Interviewer: The target is a nucleotide-binding universal stress protein of the UspA family, from Eubacteriales.

Target sequence: MNRKILVALDNSDYAPKVMYKALELAGLYDAQLIGVSVIDNSYLAFCDVCSPYAADTEGFWDSSFQGVLEKCSKLAEESHVDYSHEMLHGNPAWEIIKYAEEKGVDFIVIGNLGKTAQDYYLIGSVAQRVISHCKCPVFIVK

Starting binder sequence: SMTKKEFVEELLDMAKELKANGTLTQELQFDFADVFDDYIEIEEDEEIREELIEIKEEYEALV

Computed backbone of the complex, before any changes:
């Protein structure tokens, strides 16, 4: 089977649960697993010219996601799953949908993304936008 | 890539296989049920939603 699964991973404590489920599904489907992390720099678009600290902010986000990448790569190696990871910048839902379509993935595995979406919904706003707008199927991890 | 209905049908088929070989865990049962519910909830076409509900009912009879 030449199935491709995309897993969307943020830098939250929830990311390992999402990754474990993606690995389980990749094993069941005998699939390649592609990890995606999106650095939301939409706040910087307004202030890119004005802030000398913009690079430090992006450095912080990159360093935080680098930890996620290293942990997830180790988990995939231990599970014998063909895994690669890509860091994207932009609107999380848009970038996830666009990348999934570009890679022709069979489905997306996604958790509760969005650091501010906590209390009013069981599903974070990023996951909700992805399942509502992406043409390929989505497996939301809860 | 597969359609959303095809995906839901494949999850049902996977659940049948895993149950038959004794590897359908309770956690995975809940995960699949959640996916069925998510697609039923967001589906705006009444005929397609009814088809998804039938797939979920078959799943519930299985587990």
């Amino acid at each position: 089977m030449n199935r491709k699964i995309l897993v969307a991973l943020d830098n939250s404590d929830y990311a390992p649960k999402v990754m474990y489920k993606a690995l389980e599904l990749a094993g069941l489907y005998d699939a390649q697993l592609i990890g995606v992390s999106v650095i939301d720099n939409s706040y910087l678009a307004f202030c890119d010219v004005c802030s000398p600290y913009a690079a430090d902010t992006e450095g912080f986000w990159d360093s935080s996601f680098q930890g996620v990448l290293e942990k997830c790569s180790k988990l995939a190696e231990e599970s014998h799953v063909d895994y690669s990871h890509e860091m994207l910048h932009g609107n999380p839902a848009w970038e996830i949908i666009k990348y999934a379509e570009e890679k022709g993935v069979d489905f997306i595995v996604i958790g509760n993304l969005g650091k501010t979406a906590q209390d009013y919904y069981l599903i974070g706003s990023v996951a909700q936008r992805v399942i509502s707008h992406c043409k390929c199927p989505v497996f939301i991890v809860k | 890539s597969m359609t959303k209905k095809e995906f839901v049908e494949e999850l049902l088929d996977m659940a049948k296989e895993l149950k038959a070989n004794g590897t359908l865990t309770q956690e995975l049962q809940f995960d699949f049920a959640d996916v069925f519910d998510d697609y039923i909830e967001i589906e705006e076409d009444e005929e397609i939603r009814e088809e998804l509900i039938e797939i979920k009912e078959e799943y519930e009879a299985l587990v």

How does this minibinder sit?

Designer: All structures and outcomes here are computed rather than measured, so real binding may differ. Two binder helices lie against the target. On the first, Phe7 and Leu11 cover target Phe139, while Met14 and Leu18 reach target Leu28. On the second, Phe32 and Val35 also meet Phe139, and Tyr39 and Ile42 rest on target Ile131. Binder Glu27 and Asp31 form salt bridges with target Lys21, and binder Asp38 with target Lys142.

Interviewer: What does Lys4Met/Met14Leu do to the binder?

Designer: It ranks better, and both changes carry forward. Binder residue 4 gives up a hydrogen bond to the target's Cys134 backbone and just grazes Pro137. Leu14 sits against target Leu28 and Tyr29, as methionine did. The less flexible leucine may suit that hydrophobic patch, but neither change can be credited alone.

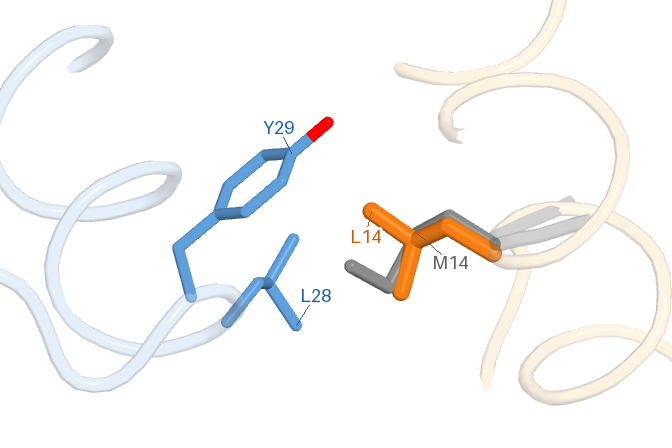
Met14Leu beside target Leu28 and Tyr29, with the old side chain gray, the new one orange and target residues blue. Dashes in these pictures mark polar contacts in a single prediction; the text goes by what most predictions agree on, which may be fewer bonds.

Interviewer: And Phe32Trp?

Designer: The modelled interface deteriorates sharply. Binder Phe32 lies against target Phe139; tryptophan keeps that contact and also reaches Leu25. Despite the extra contact, the larger ring probably fits this space poorly.

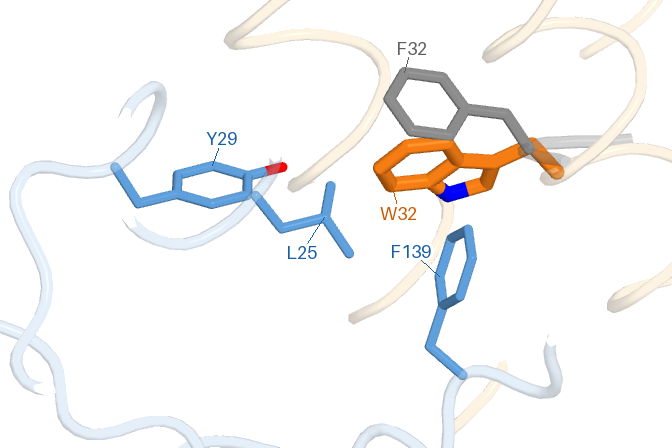
Phe32Trp with target Leu25, Tyr29 and Phe139.

Interviewer: What about Leu28Ile on the binder?

Designer: It ranks far worse. Both isomers touch target Glu24, but in the mutant, binder Asp31 lies close to that same acid. Branching nearer the backbone may disturb the fit and bring like charges together.

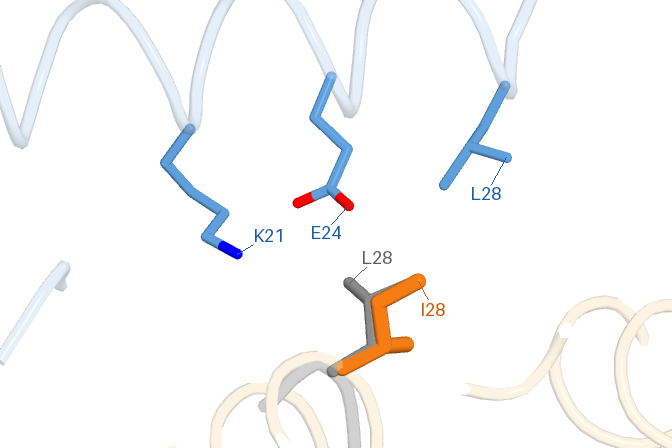
Binder Leu28Ile with target Lys21, Glu24 and Leu28.

Interviewer: How does Glu10Asp fare?

Designer: Computed binding is essentially unchanged. The shorter acid keeps the salt bridge to target Arg3 and adds a hydrogen bond and packing with Tyr29. Those additions bring no clear gain, so Glu10 stays.

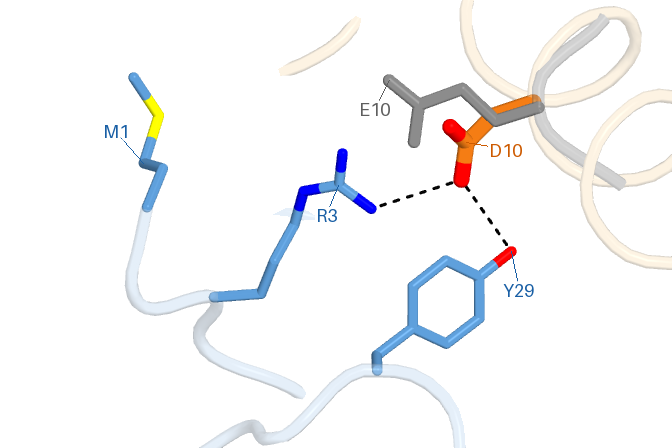
Glu10Asp with target Met1, Arg3 and Tyr29.

Interviewer: Suppose the binder takes Leu28Arg.

Designer: That is predicted to destabilize the complex severely. Leucine rests against target Glu24, and arginine might seem a natural partner for an acid, yet the mutant has no reliable placement. Leucine's shape may matter more than the chance of a charge pair.

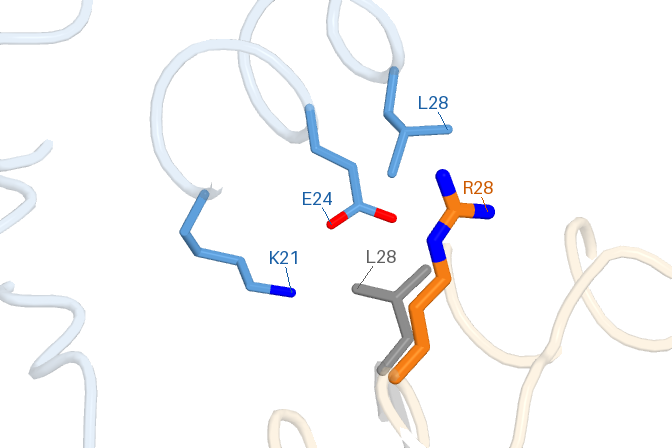
Binder Leu28Arg laid onto the earlier pose, with target Lys21, Glu24 and Leu28.

Interviewer: What happens with Asp31Leu?

Designer: Computed binding goes down steeply, and the binder's position becomes uncertain. Binder Asp31 touches target Phe139 and forms a salt bridge with Lys21. Leucine could plausibly cover the ring but cannot balance the lysine's charge, which may explain the loss.

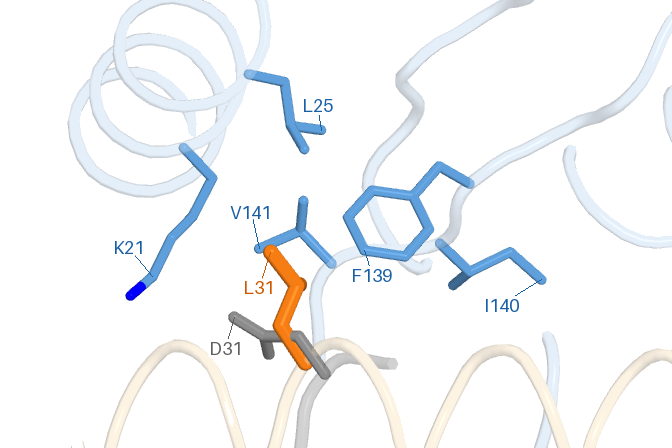
Asp31Leu with target Lys21, Leu25 and Phe139.

Interviewer: And Met2Glu/Ile42Val together?

Designer: The pair ranks worse. Binder Met2 touches target Arg3, Asp106 and Pro137, whereas glutamate finds no lasting partner. Val42, a carbon smaller than isoleucine, only brushes target Ile131. Binder Thr3 and Met4 pick up contacts around target Pro137, apparently too little to compensate. Either change could be responsible.

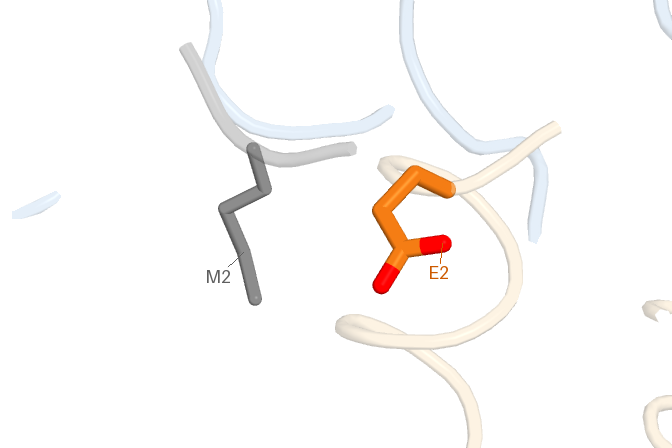
Met2Glu, with the old binder laid onto the new pose and no target residue near enough to draw.

Interviewer: What about Met2Phe/Ile42Trp at the same positions?

Designer: This mutant is expected to reduce affinity greatly. Phe2 adds target Phe107 to methionine's contacts, and Trp42 reaches target Ile140 as well as Ile131. However, binder Tyr39 loses Ile131, and binder Asp31 comes close to the like-charged target Glu24. The added bulk may disrupt packing elsewhere.

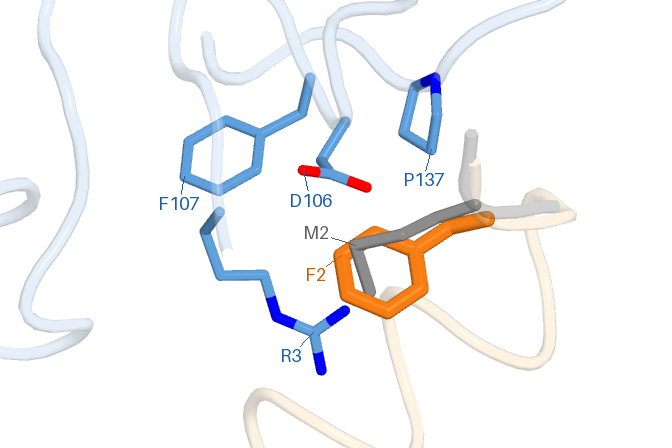
Met2Phe with target Arg3, Asp106, Phe107 and Pro137.

Interviewer: How does Ser1His/Tyr39Trp compare?

Designer: It ranks far below the best design so far. Binder Ser1 skims target Val105 and Asp106, while histidine lies against Lys135 and hydrogen-bonds to its backbone. Trp39 retains tyrosine's contact with target Ile131 and a hydrogen bond to the Val138 backbone, adding packing with Pro137 and Val138. These contacts do not explain the decline.

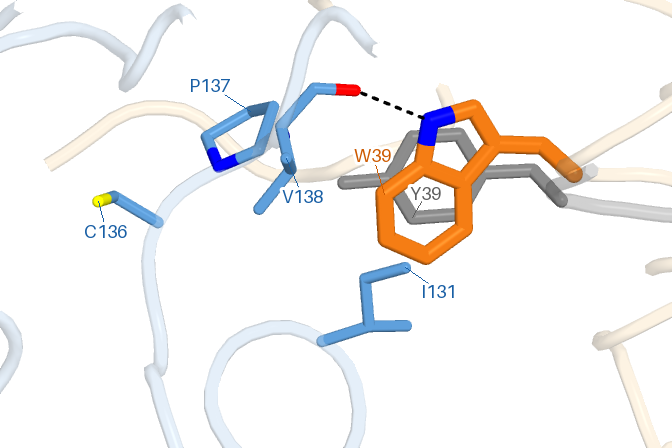
Tyr39Trp with target Ile131, Cys136, Pro137 and Val138.

Interviewer: What comes of Leu14Val/Asp38Met?

Designer: The modelled interface deteriorates badly, leaving no dependable pose. Valine may be too short to replace binder Leu14 against target Leu28 and Tyr29, and methionine cannot make Asp38's salt bridge with target Lys142. The two effects cannot be separated.

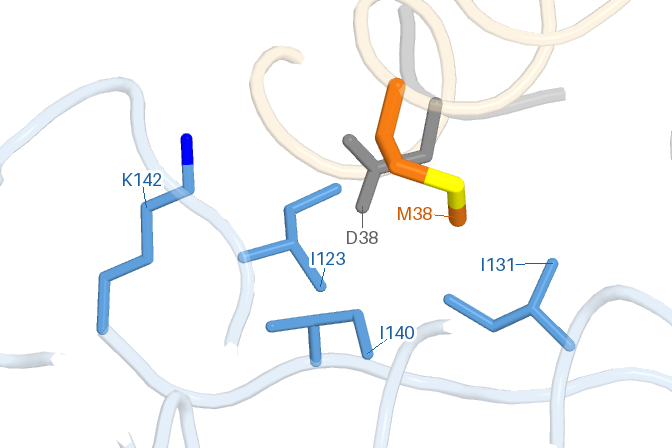
Asp38Met with target Ile123, Ile131, Ile140 and Lys142.

Interviewer: And Leu11Val/Glu27Leu?

Designer: Computed binding falls a long way, and the model cannot place the binder with confidence. The changes shorten binder Leu11, which touches target Phe139, and remove the charge that pairs binder Glu27 with target Lys21. Either or both could matter.

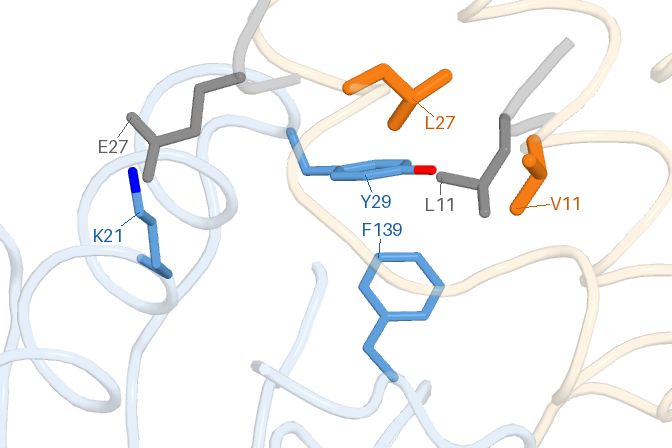
Leu11Val/Glu27Leu with target Lys21, Tyr29 and Phe139.

Interviewer: What does Phe32Gly do?

Designer: It is predicted to destabilize the complex heavily, with no settled pose. Glycine removes the ring that meets target Phe139 and also tends to weaken helices. Together with the tryptophan result, this suggests that phenylalanine's size suits the site closely.

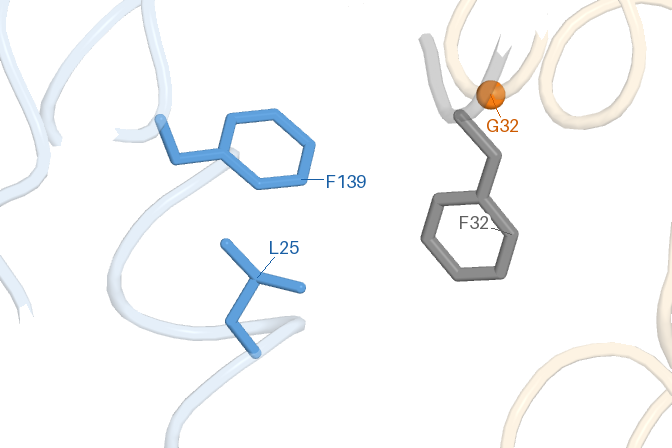
Phe32Gly laid onto the earlier pose, with target Leu25 and Phe139.

Interviewer: How about Leu18Tyr/Asp38Asn?

Designer: That ranks much worse, and its placement is unreliable. Tyrosine puts a larger ring where binder Leu18 meets target Leu28. Asparagine keeps Asp38's shape but lacks the charge that pairs with target Lys142. Both mutants that neutralize residue 38 fare poorly, although each has a second change that could be the cause.

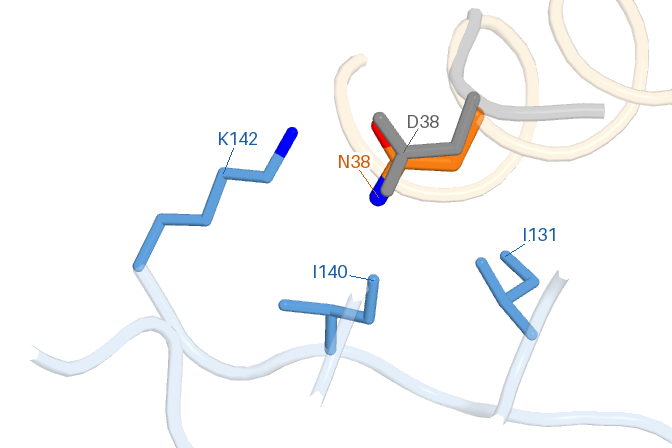
Asp38Asn laid onto the earlier pose, with target Ile131, Ile140 and Lys142.

Interviewer: What is the result of Phe7Asn?

Designer: The modelled interface improves, making this the best design so far. Binder Phe7 lies against target Phe107, Pro137 and Phe139. Asparagine instead hydrogen-bonds to the backbone of target Cys134 and Cys136, while touching Cys136 and Pro137. A small polar side chain probably suits this loop's exposed backbone.

The binder also shifts. Its Glu10 and Leu11 now meet target Pro137, and Leu14 gains a backbone hydrogen bond with target Tyr29. Meanwhile, binder Met2 leaves target Asp106 and Pro137, and Glu10 loses its salt bridge with Arg3. The gain may reflect this whole rearrangement.

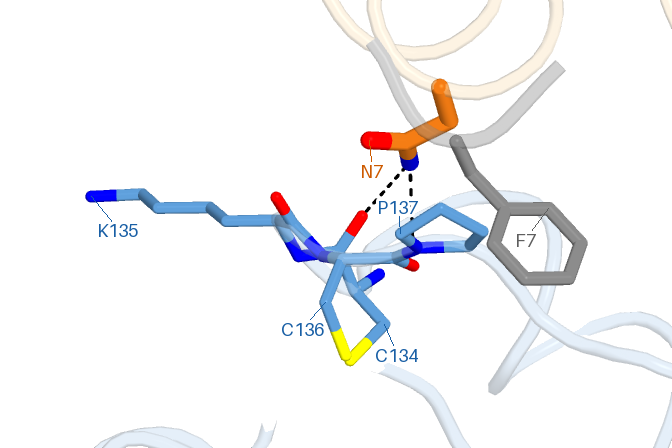
Phe7Asn with target Cys134, Lys135, Cys136 and Pro137, the old binder laid onto the new pose.

Interviewer: With Asn7 in place, what about binder Leu28His?

Designer: It is expected to reduce affinity markedly. A polar ring replaces the leucine against target Glu24, and no trustworthy pose emerges. Since isoleucine and arginine also do poorly, the position seems to need leucine's particular shape, beyond hydrophobicity alone.

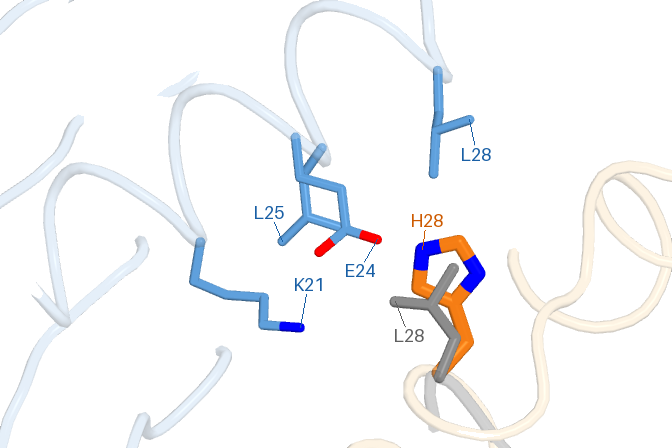
Binder Leu28His laid onto the earlier pose, with target Lys21, Glu24, Leu25 and Leu28.

Interviewer: And Glu27Asp?

Designer: It ranks about the same, so Glu27 stays. The shorter acid loses the salt bridge to target Lys21 and makes no consistent contact. That bridge appears dispensable here, perhaps because binder Asp31 also pairs with the lysine.

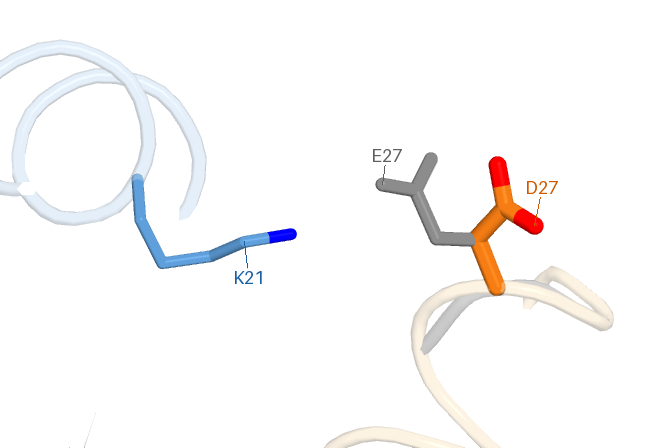
Glu27Asp with target Lys21.

Interviewer: What does Asn7Thr/Glu10Lys do?

Designer: Computed binding holds roughly steady, and neither change is kept. Thr7 hydrogen-bonds to the backbone of target Lys135 instead of Cys134 and Cys136, still touching Cys136 and Pro137. Lys10 rests on Pro137 as glutamate did, and binder Leu14 now reaches it too. This suggests that another small polar residue can serve at position 7, and that charge at position 10 matters little in this pose.

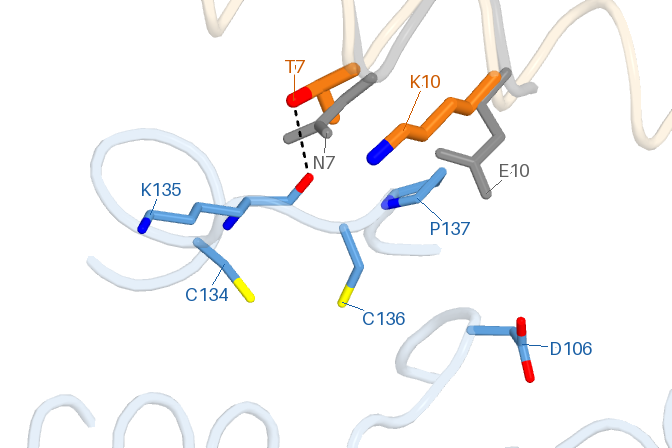
Asn7Thr/Glu10Lys with target Asp106, Cys134, Lys135, Cys136 and Pro137.

Interviewer: How does Ala15Val/Asp31Asn turn out?

Designer: The modelled interface deteriorates greatly. Binder Ala15 grazes target Tyr29, while valine has no stable contact. The binder moves, with Asn31 meeting target Phe46 and hydrogen-bonding to Asn91, in place of aspartate's contacts with Lys21 and Phe139. Binder Leu28 loses target Glu24, and binder Asp38 and Ile42 lose target Ile123. As with Asp31Leu, the missing charge is a plausible cause, though Val15 may contribute.

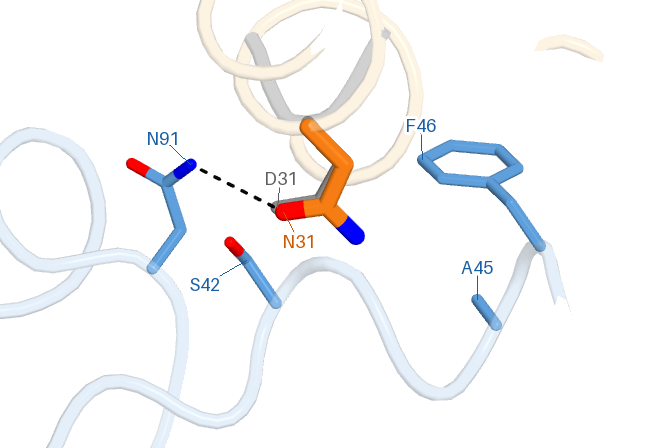
Asp31Asn with target Ser42, Ala45, Phe46 and Asn91, the old binder laid onto the new pose.

Interviewer: And Tyr39Ala?

Designer: It is predicted to destabilize the complex strongly, leaving the pose in doubt. Binder Tyr39 both covers target Ile131 and hydrogen-bonds to the Val138 backbone. Alanine's methyl group can replace neither the ring nor the hydroxyl, so it probably removes an anchor.

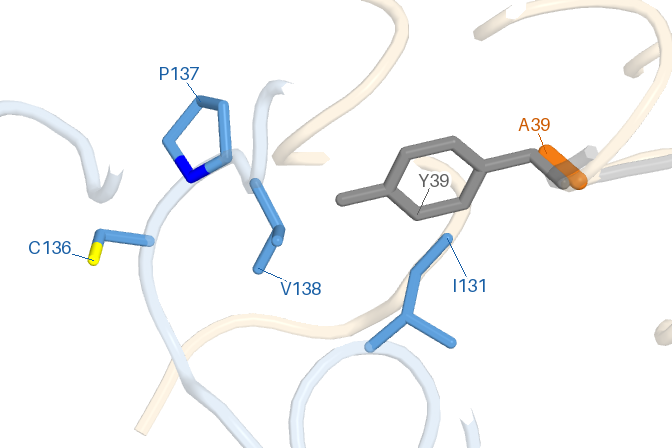
Tyr39Ala laid onto the earlier pose, with target Ile131, Cys136, Pro137 and Val138.

Interviewer: Which design comes out best overall?

Designer: The one carrying Lys4Met/Phe7Asn/Met14Leu. It ranks far better than the start, and its interface is predicted with confidence.

Final binder sequence: SMTMKENVEELLDLAKELKANGTLTQELQFDFADVFDDYIEIEEDEEIREELIEIKEEYEALV

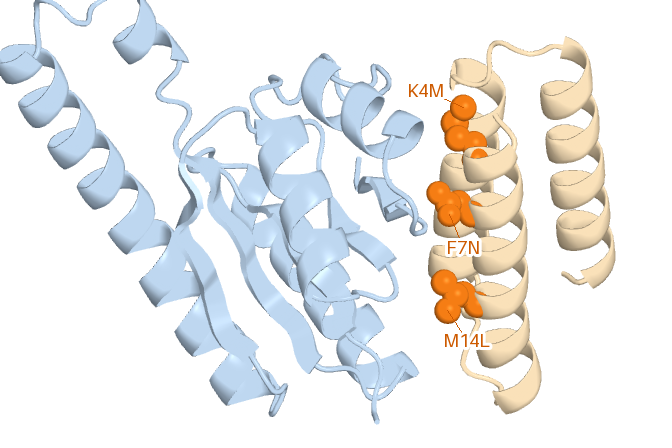
The final complex, with the target pale blue, the binder pale orange and side chains that differ from the start as orange spheres.

Interviewer: So what does this target want from a binder?

Designer: The predictions favor closely fitted side chains on the second helix: binder Phe32 against target Phe139, binder Leu28 against target Glu24, and binder Tyr39 over target Ile131 with its hydrogen bond to the Val138 backbone. They also favor an acid at binder position 31, facing target Lys21. Asp38 facing target Lys142 and Ile42 beside target Ile131 look worth keeping, though the evidence comes only from paired changes.

On the first helix, they favor a small polar residue at position 7 that can hydrogen-bond to the target backbone around Cys134 to Cys136. The best design has leucines at 11, 14 and 18 covering target Pro137, Phe107, Tyr29 and Leu28, though their separate contributions are unresolved. Binder position 10 appears tolerant, and position 27 accepts either acid.

The predictions argue against neutralizing binder Asp31, stripping the rings from Phe32 or Tyr39, replacing the binder's Leu28, or adding bulk simply to touch more of the target. Every tryptophan-bearing mutant gains contacts at that residue and still ranks far worse.